# Side-chain swaps in a minibinder against an Acetobacter Arc family protein

The site on this Arc family DNA-binding protein from Acetobacter poses a problem of mixed chemistry. Its largely helical surface sets acidic and basic side chains around a few hydrophobic ones, so a binder must cover nonpolar patches without stranding charges away from water. The starting design is an 85-residue minibinder that approaches with its first helix, a loop and a strand.

Target sequence: MSESDSQFRIRLPSPLKAKVEKSAADNGRSLNSEIVIRLAREPTDNGKLMDFLREEAAELEAQIPGIKWELDQAHKRLGEMITTLTETDQPVTDDKIALLQTQTRFYRARLEEAESRLRRIRRVIEE

Starting binder: MSEEEEALEELVRDLYYAAKFVLDPSDPNGRTSLSARIGDLSLDFEREPNGNIALSVRDADGEEIAYVESSDADDLVARFRKQIR

A model of the two together, with the target as the first chain:
Amino acid sequence: MSESDSQFRIRLPSPLKAKVEKSAADNGRSLNSEIVIRLAREPTDNGKLMDFLREEAAELEAQIPGIKWELDQAHKRLGEMITTLTETDQPVTDDKIALLQTQTRFYRARLEEAESRLRRIRRVIEE
Amino acid sequence: MSEEEEALEELVRDLYYAAKFVLDPSDPNGRTSLSARIGDLSLDFEREPNGNIALSVRDADGEEIAYVESSDADDLVARFRKQIR
């Protein structure tokens, strides 16, 4: 059974119904035809917006693994420094680890920003 | 909270991640603990059999003033904060 057309009922607010009826009359179409044409049209501005957002998401998806790798390297360098200090019986002091902490915090913040931005874009795309 | 307390908490967070990287249970020749002296405190990180990181904090007299275990850095820091206040 091919159901090329299907039927459903919707409730239109009276002002919107009147507006669509006037548009249908102006175009020489039935109300049903006017609604079908309007729904079948793909809005050009929404399409361009969705394409932009998909491209932005793809760029973030490509960037995030590299940021994760840099953060892993920063954790490795910090861990190696702590191991060296421990093995040589030296205290952990700001002057020894400040650069490593700054690098770790920088990449952690970059990752959090990128992931948060990607989640927000995906939420819009999937609505 | 003071700047010194915030700095210590951020250091504990950084050391959690460093310890998690250094204490790799898949390496049979790997370390079982990571120790750090910070001022008068001694911080000892260990990886528990369940995979969690445990932190023991001792003062200058060797008295354990905090012990926390967690699978999450934010949770570990929150528990650490609670025990040293």
């Amino acid at each position: 059974m091919s159901e090329s057309d299907s039927q459903f009922r919707i409730r239109l607010p009276s002002p919107l119904k009147a507006k669509v009826e006037k548009s249908a009359a102006d175009n020489g179409r039935s109300l049903n035809s006017e609604i079908v044409i309007r729904l079948a049209r793909e809005p050009t501005d929404n399409g361009k917006l969705m394409d932009f957002l998909r491209e932005e998401a793809a760029e973030l998806e490509a960037q995030i693994p590299g940021i994760k790798w840099e953060l892993d390297q920063a954790h490795k360098r910090l861990g190696e420094m702590i191991t060296t200090l421990t093995e040589t019986d030296q205290p952990v002091t700001d002057d020894k680890i400040a650069l490593l902490q700054t690098q770790t915090r920088f990449y952690r913040a970059r990752l959090e920003e990128a992931e948060s931005r990607l989640r927000r874009i995906r939420r819009v795309i999937e609505e | 909270m003071s700047e010194e307390e915030e700095a210590l908490e951020e250091l504990v967070r950084d050391l959690y991640y460093a310890a998690k990287f250094v204490l790799d249970p898949s390496d049979p020749n790997g370390r079982t603990s990571l120790s750090a002296r910070i001022g008068d405190l001694s911080l000892d990180f260990e990886r528990e059999p369940n995979g969690n990181i445990a932190l023991s904090v001792r003062d200058a007299d060797g008295e354990e003033i905090a012990y926390v275990e967690s699978s999450d850095a934010d949770d570990l820091v929150a528990r650490f904060r609670k025990q040293i206040r």

All structures and binding effects here, however plausible, are computed predictions and not measurements. Each mutant is built on and compared with the current lead, initially the starting design. Swapped residues always belong to the binder, and their partners to the target.

## 1. Ser35 to Thr

Ser35, on the strand, hydrogen-bonds through its backbone to target Thr86. The predicted effect of the swap on target engagement is negligible, and it is not kept. Thr35 retains the bond, as expected of a main-chain contact, and preserves a small hydroxyl side chain.

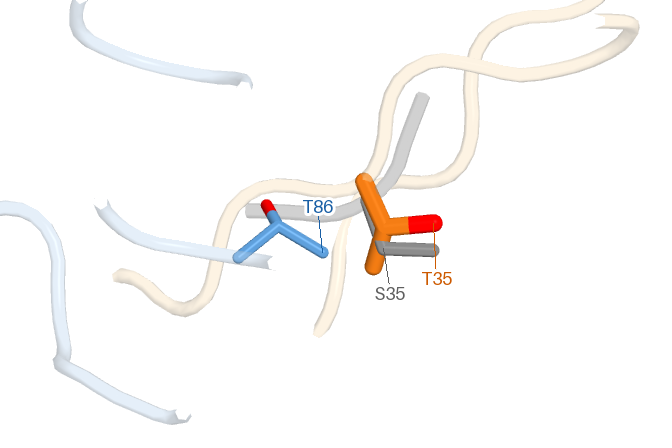
Ser35 to Thr beside target Thr86, with the old side chain gray, the new one orange and target residues blue. Throughout, dashed lines are the polar contacts of just the one model drawn; only those that persist from model to model count as bonds in the text.

## 2. Asn29 to Arg

Asn29 lies in the loop and has no lasting partner. The swap appears to leave predicted affinity far higher, and this mutant becomes the current lead. Arg29 forms a salt bridge with target Glu80, probably because it supplies both the reach and the positive charge that asparagine lacks.

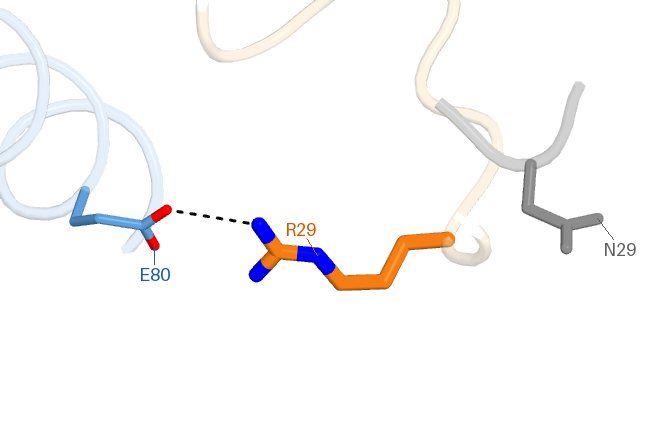
Asn29 to Arg with target Glu80.

## 3. Asp14 to Glu and Arg31 to Asn

Helix residue Asp14 hydrogen-bonds to target His75 and Thr104 and pairs with Arg108. In the loop, Arg31 rests on target Thr83 and pairs with Glu87. The sequence containing both swaps is predicted to bind far more loosely and is discarded. Glu14 keeps similar partners, but Asn31 cannot form the salt bridge, and binder Arg29 loses target Glu80. A disturbed loop may be responsible, though neither swap is tested alone.

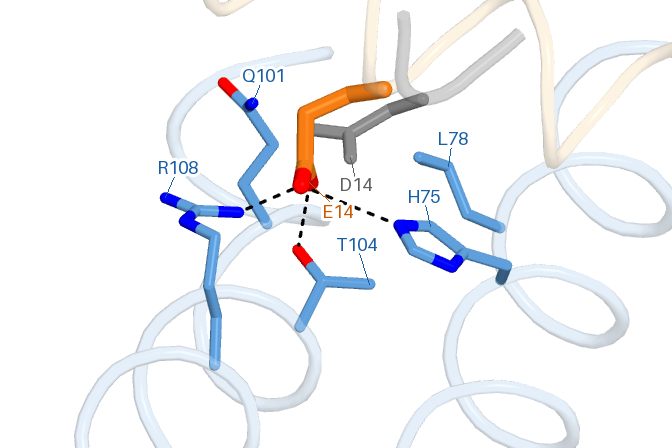
Asp14 to Glu among target His75, Leu78, Gln101, Thr104 and Arg108.

## 4. Ser35 to Ala

Ser35 again starts with its backbone bonded to target Thr86. In the modelled complex, the alanine mutant binds less favorably than the current lead and is dropped. The bond survives, so the contacts do not explain the decline. Since threonine is tolerated, a hydroxyl or a greater preference for strand geometry may matter.

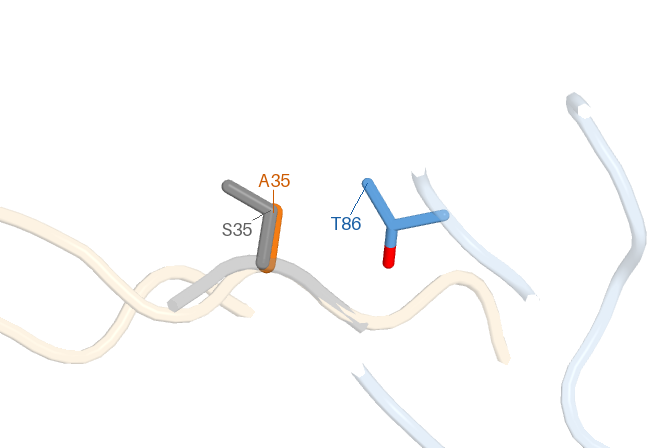
Ser35 to Ala beside target Thr86.

## 5. Arg13 to Tyr and Arg31 to Lys

Helix residue Arg13 only grazes target Arg108, while Arg31 contacts Thr83 and Glu87. Per the model, these swaps probably impair recognition severely, so the lead stands. Tyr13 packs against target Arg108, but Lys31 misses Glu87 despite its charge. Binder Arg29 again loses its salt bridge, which suggests, without isolating the cause, that the loop is sensitive to position 31.

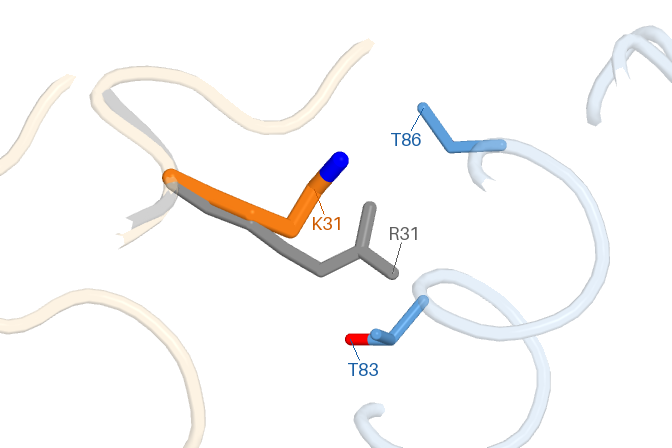
Arg31 to Lys near target Thr83 and Thr86, with the old binder overlaid on the new pose.

## 6. Arg29 to Lys

Arg29 pairs with target Glu80. If lysine is introduced, binding is expected to weaken, so arginine stays. Lys29 finds no stable partner. Positive charge alone seems insufficient, and arginine's longer reach and broad guanidinium group may be what secure the carboxylate.

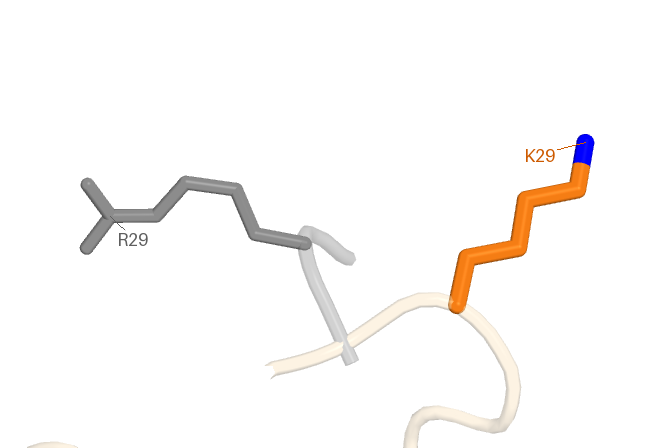
Arg29 to Lys, with the old binder overlaid on the new pose and no target residue near enough to draw.

## 7. Ala18 to Leu and Phe21 to Arg

On the helix, Ala18 brushes target His75 and Gly79, and Phe21 lies against Lys76. Predicted engagement falls sharply, and the pair is rejected. The model cannot place this mutant reliably, so its contacts are unknown. Leucine could crowd the target helix, or arginine could be repelled by target Lys76.

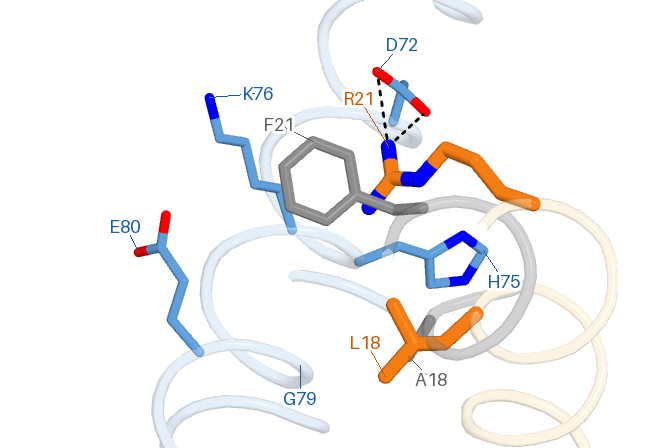
Ala18 to Leu and Phe21 to Arg near target Asp72, His75, Lys76, Gly79 and Glu80.

## 8. Glu9 to Ile and Phe21 to His

Helix residue Glu9 makes no consistent contact, while Phe21 packs against target Lys76. These swaps appear to leave computed affinity higher, and both enter the current lead. His21 packs against target His75 and Lys76 and hydrogen-bonds to Asp72, including its backbone. A ring that also offers polar atoms plausibly suits this charged patch. Ile9 remains out of contact, but an indirect contribution cannot be excluded.

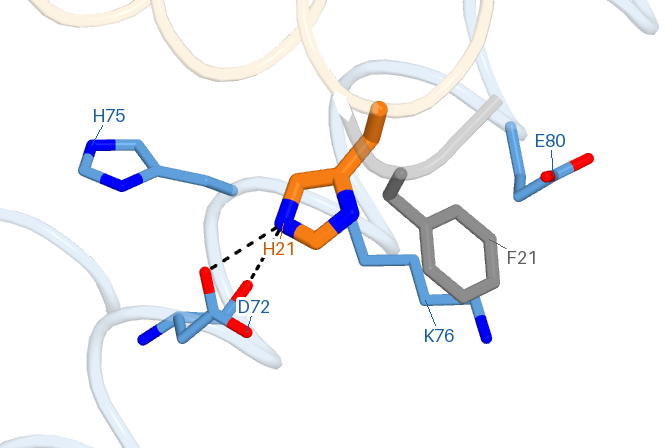
Phe21 to His with target Asp72, His75, Lys76 and Glu80.

## 9. Ala7 to Asp and Leu11 to Ser

Early in the helix, Ala7 has no steady partner and Leu11 leans on target Gln101. The sequence containing both swaps is predicted to bind more tightly and becomes the current lead. Asp7 forms a salt bridge with target Arg105, and Ser11 hydrogen-bonds to Gln101 and Arg105. Polar groups probably match this patch better than hydrocarbon, though the swaps' separate shares are unknown.

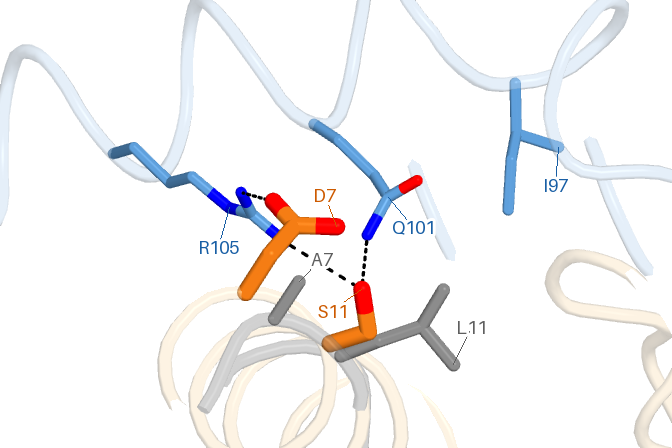
Ala7 to Asp and Leu11 to Ser near target Ile97, Gln101 and Arg105.

## 10. Ala18 to Glu and Val22 to Ala

Ala18 now packs against target Leu78, and helix residue Val22 against Gly79. In the modelled complex, this mutant binds far less favorably and is set aside. Glu18 hydrogen-bonds to target His75 and Gly79 but brings charge against hydrophobic Leu78 and Ile82. Ala22 loses contact, and binder His21 gives up much of its hold. Both a partly buried acid and lost packing are plausible causes.

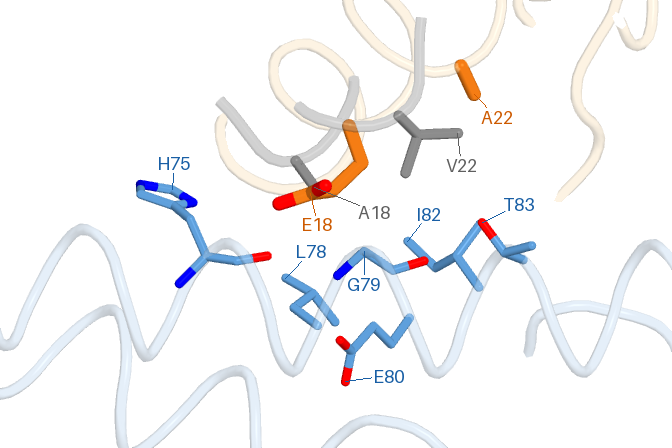
Ala18 to Glu and Val22 to Ala facing target His75, Leu78, Gly79, Glu80, Ile82 and Thr83.

## 11. Glu10 to Asp and Asp14 to Asn

Helix residue Glu10 pairs with target Arg108, while Asp14 now engages Gln101, Arg105 and Arg108. Per the model, the swaps probably leave recognition intact, and the lead is unchanged. Asp10 pairs with target Arg105 as binder Asp7 lets go of it, and Asn14 hydrogen-bonds to Gln101 and Arg108. Position 14 can apparently lose its charge in this setting.

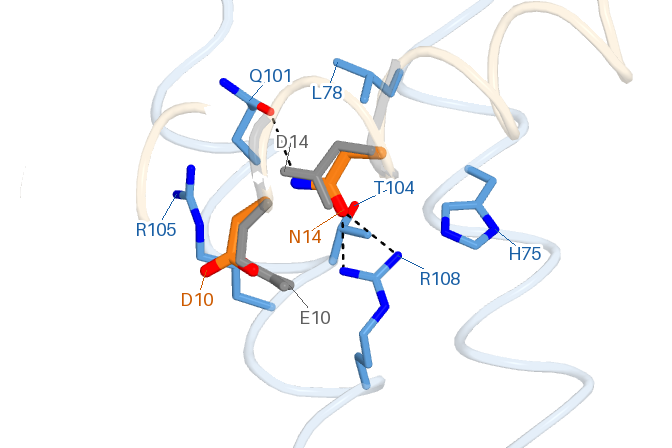
Glu10 to Asp and Asp14 to Asn near target His75, Leu78, Gln101, Thr104, Arg105 and Arg108.

## 12. Val22 to Tyr

Val22 sits against target Gly79. If tyrosine is introduced, binding is expected to weaken greatly, so valine stays. Tyr22 reaches target Ile82, Thr83 and Thr86, hydrogen-bonding to the last, while binder Arg29 shifts from Glu80 to Glu87. The ring is probably too bulky for the close fit over glycine, despite its added contacts.

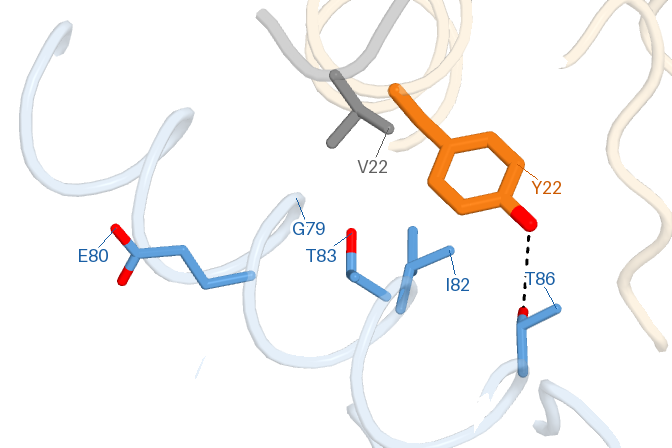
Val22 to Tyr near target Gly79, Glu80, Ile82, Thr83 and Thr86.

## 13. Arg13 to Glu and Asp14 to Arg

Arg13 now packs against like-charged target Arg108, while Asp14 pairs with Arg105 and Arg108. Predicted engagement is greatly reduced, and the swaps are discarded. Glu13 gains a salt bridge to target Arg108, but Arg14 puts positive charge beside Arg105, and binder Asp7 and Glu10 lose their salt bridges. Repulsion at position 14 is the likelier cause, though it is not isolated.

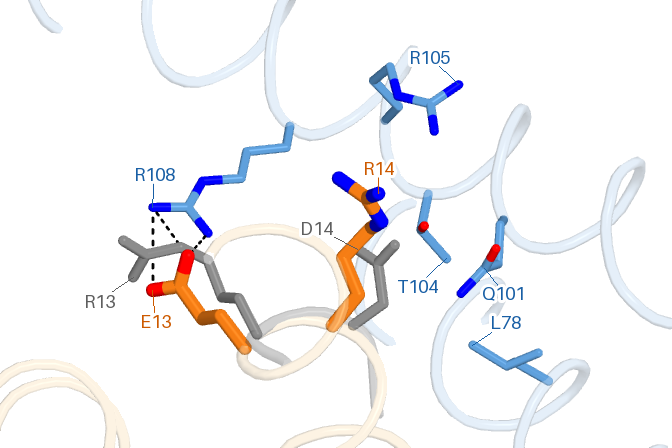
Arg13 to Glu and Asp14 to Arg near target Leu78, Gln101, Thr104, Arg105 and Arg108.

## 14. Arg13 to Val and Arg31 to His

Arg13 lies against target Arg108, and Arg31 now only packs on Thr83. The swaps seem to leave predicted affinity about where it was and are not kept. Val13 maintains the packing without repulsion, while His31 contacts target Thr83 and hydrogen-bonds to Glu87. Neither arginine appears indispensable in this lead, although opposing effects could cancel.

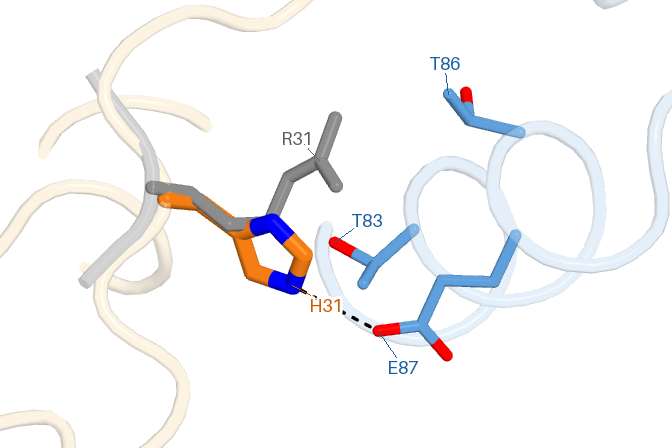
Arg31 to His with target Thr83, Thr86 and Glu87.

## 15. Tyr17 to Thr and Gly39 to Asn

Helix residue Tyr17 packs against target His75, and Gly39, just past the strand, bonds through its backbone to Asp94. The sequence containing both swaps is predicted to bind far more loosely and is dropped. Both contacts persist, leaving no clear explanation. Threonine may cover the histidine less well than an aromatic ring and is less suited to a helix.

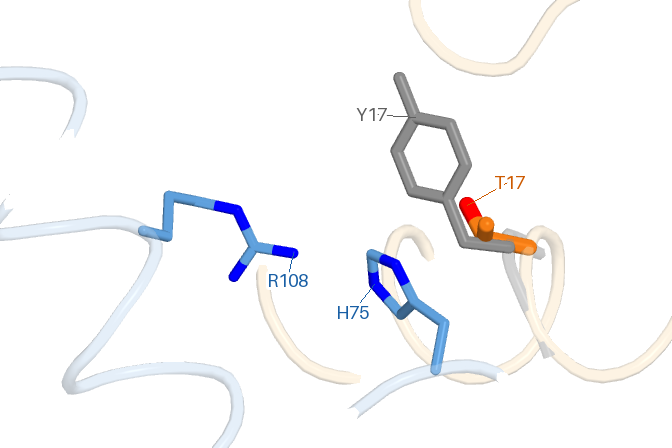
Tyr17 to Thr near target His75 and Arg108.

## 16. Gly39 to Ser

Gly39 makes its backbone hydrogen bond to target Asp94. In the modelled complex, the serine mutant binds about as favorably as the current lead, which stands. The bond remains, so glycine seems unnecessary. This points toward Tyr17 to Thr as the costly swap in mutant 15, although asparagine may behave differently from serine.

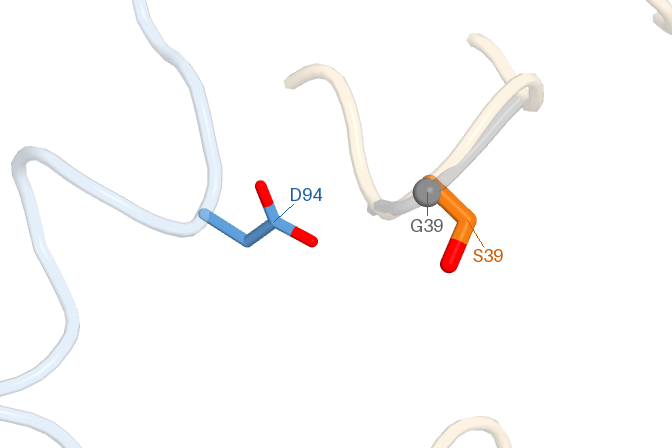
Gly39 to Ser beside target Asp94.

## The final design and what the target favors

The best design is mutant 9, which carries Ala7 to Asp, Glu9 to Ile, Leu11 to Ser, Phe21 to His and Asn29 to Arg. Its interface is confidently modelled, and its predicted binding is far better than at the start.

Final binder: MSEEEEDLIESVRDLYYAAKHVLDPSDPRGRTSLSARIGDLSLDFEREPNGNIALSVRDADGEEIAYVESSDADDLVARFRKQIR

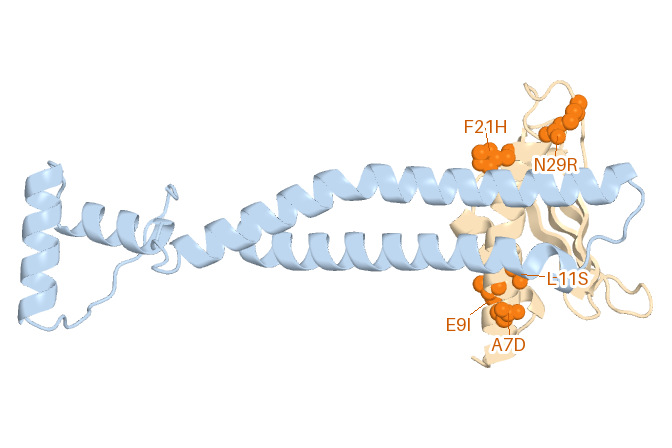
The final complex, with the target pale blue, the binder pale orange and side chains that differ from the start as orange spheres.

The predictions favor acidic or small polar side chains at binder positions 7, 10, 11 and 14, facing target Gln101, Arg105 and Arg108. At the helix center, they favor aromatic Tyr17 against target His75, compact Ala18 and Val22 over Leu78 and Gly79, and a hydrogen-bonding ring, His21, beside Asp72. The clearest single gain is binder Arg29 reaching target Glu80. Binder Leu34 covers target Ile82, position 35 prefers serine or threonine to alanine, and the backbones of residues 37 and 39 hold target Val92 and Asp94.

The predictions argue against lysine at binder position 29 and a bulky ring at 22. Paired swaps also suggest avoiding positive charge at 14, larger residues at 18, loss of the ring at 17, and asparagine or lysine at 31.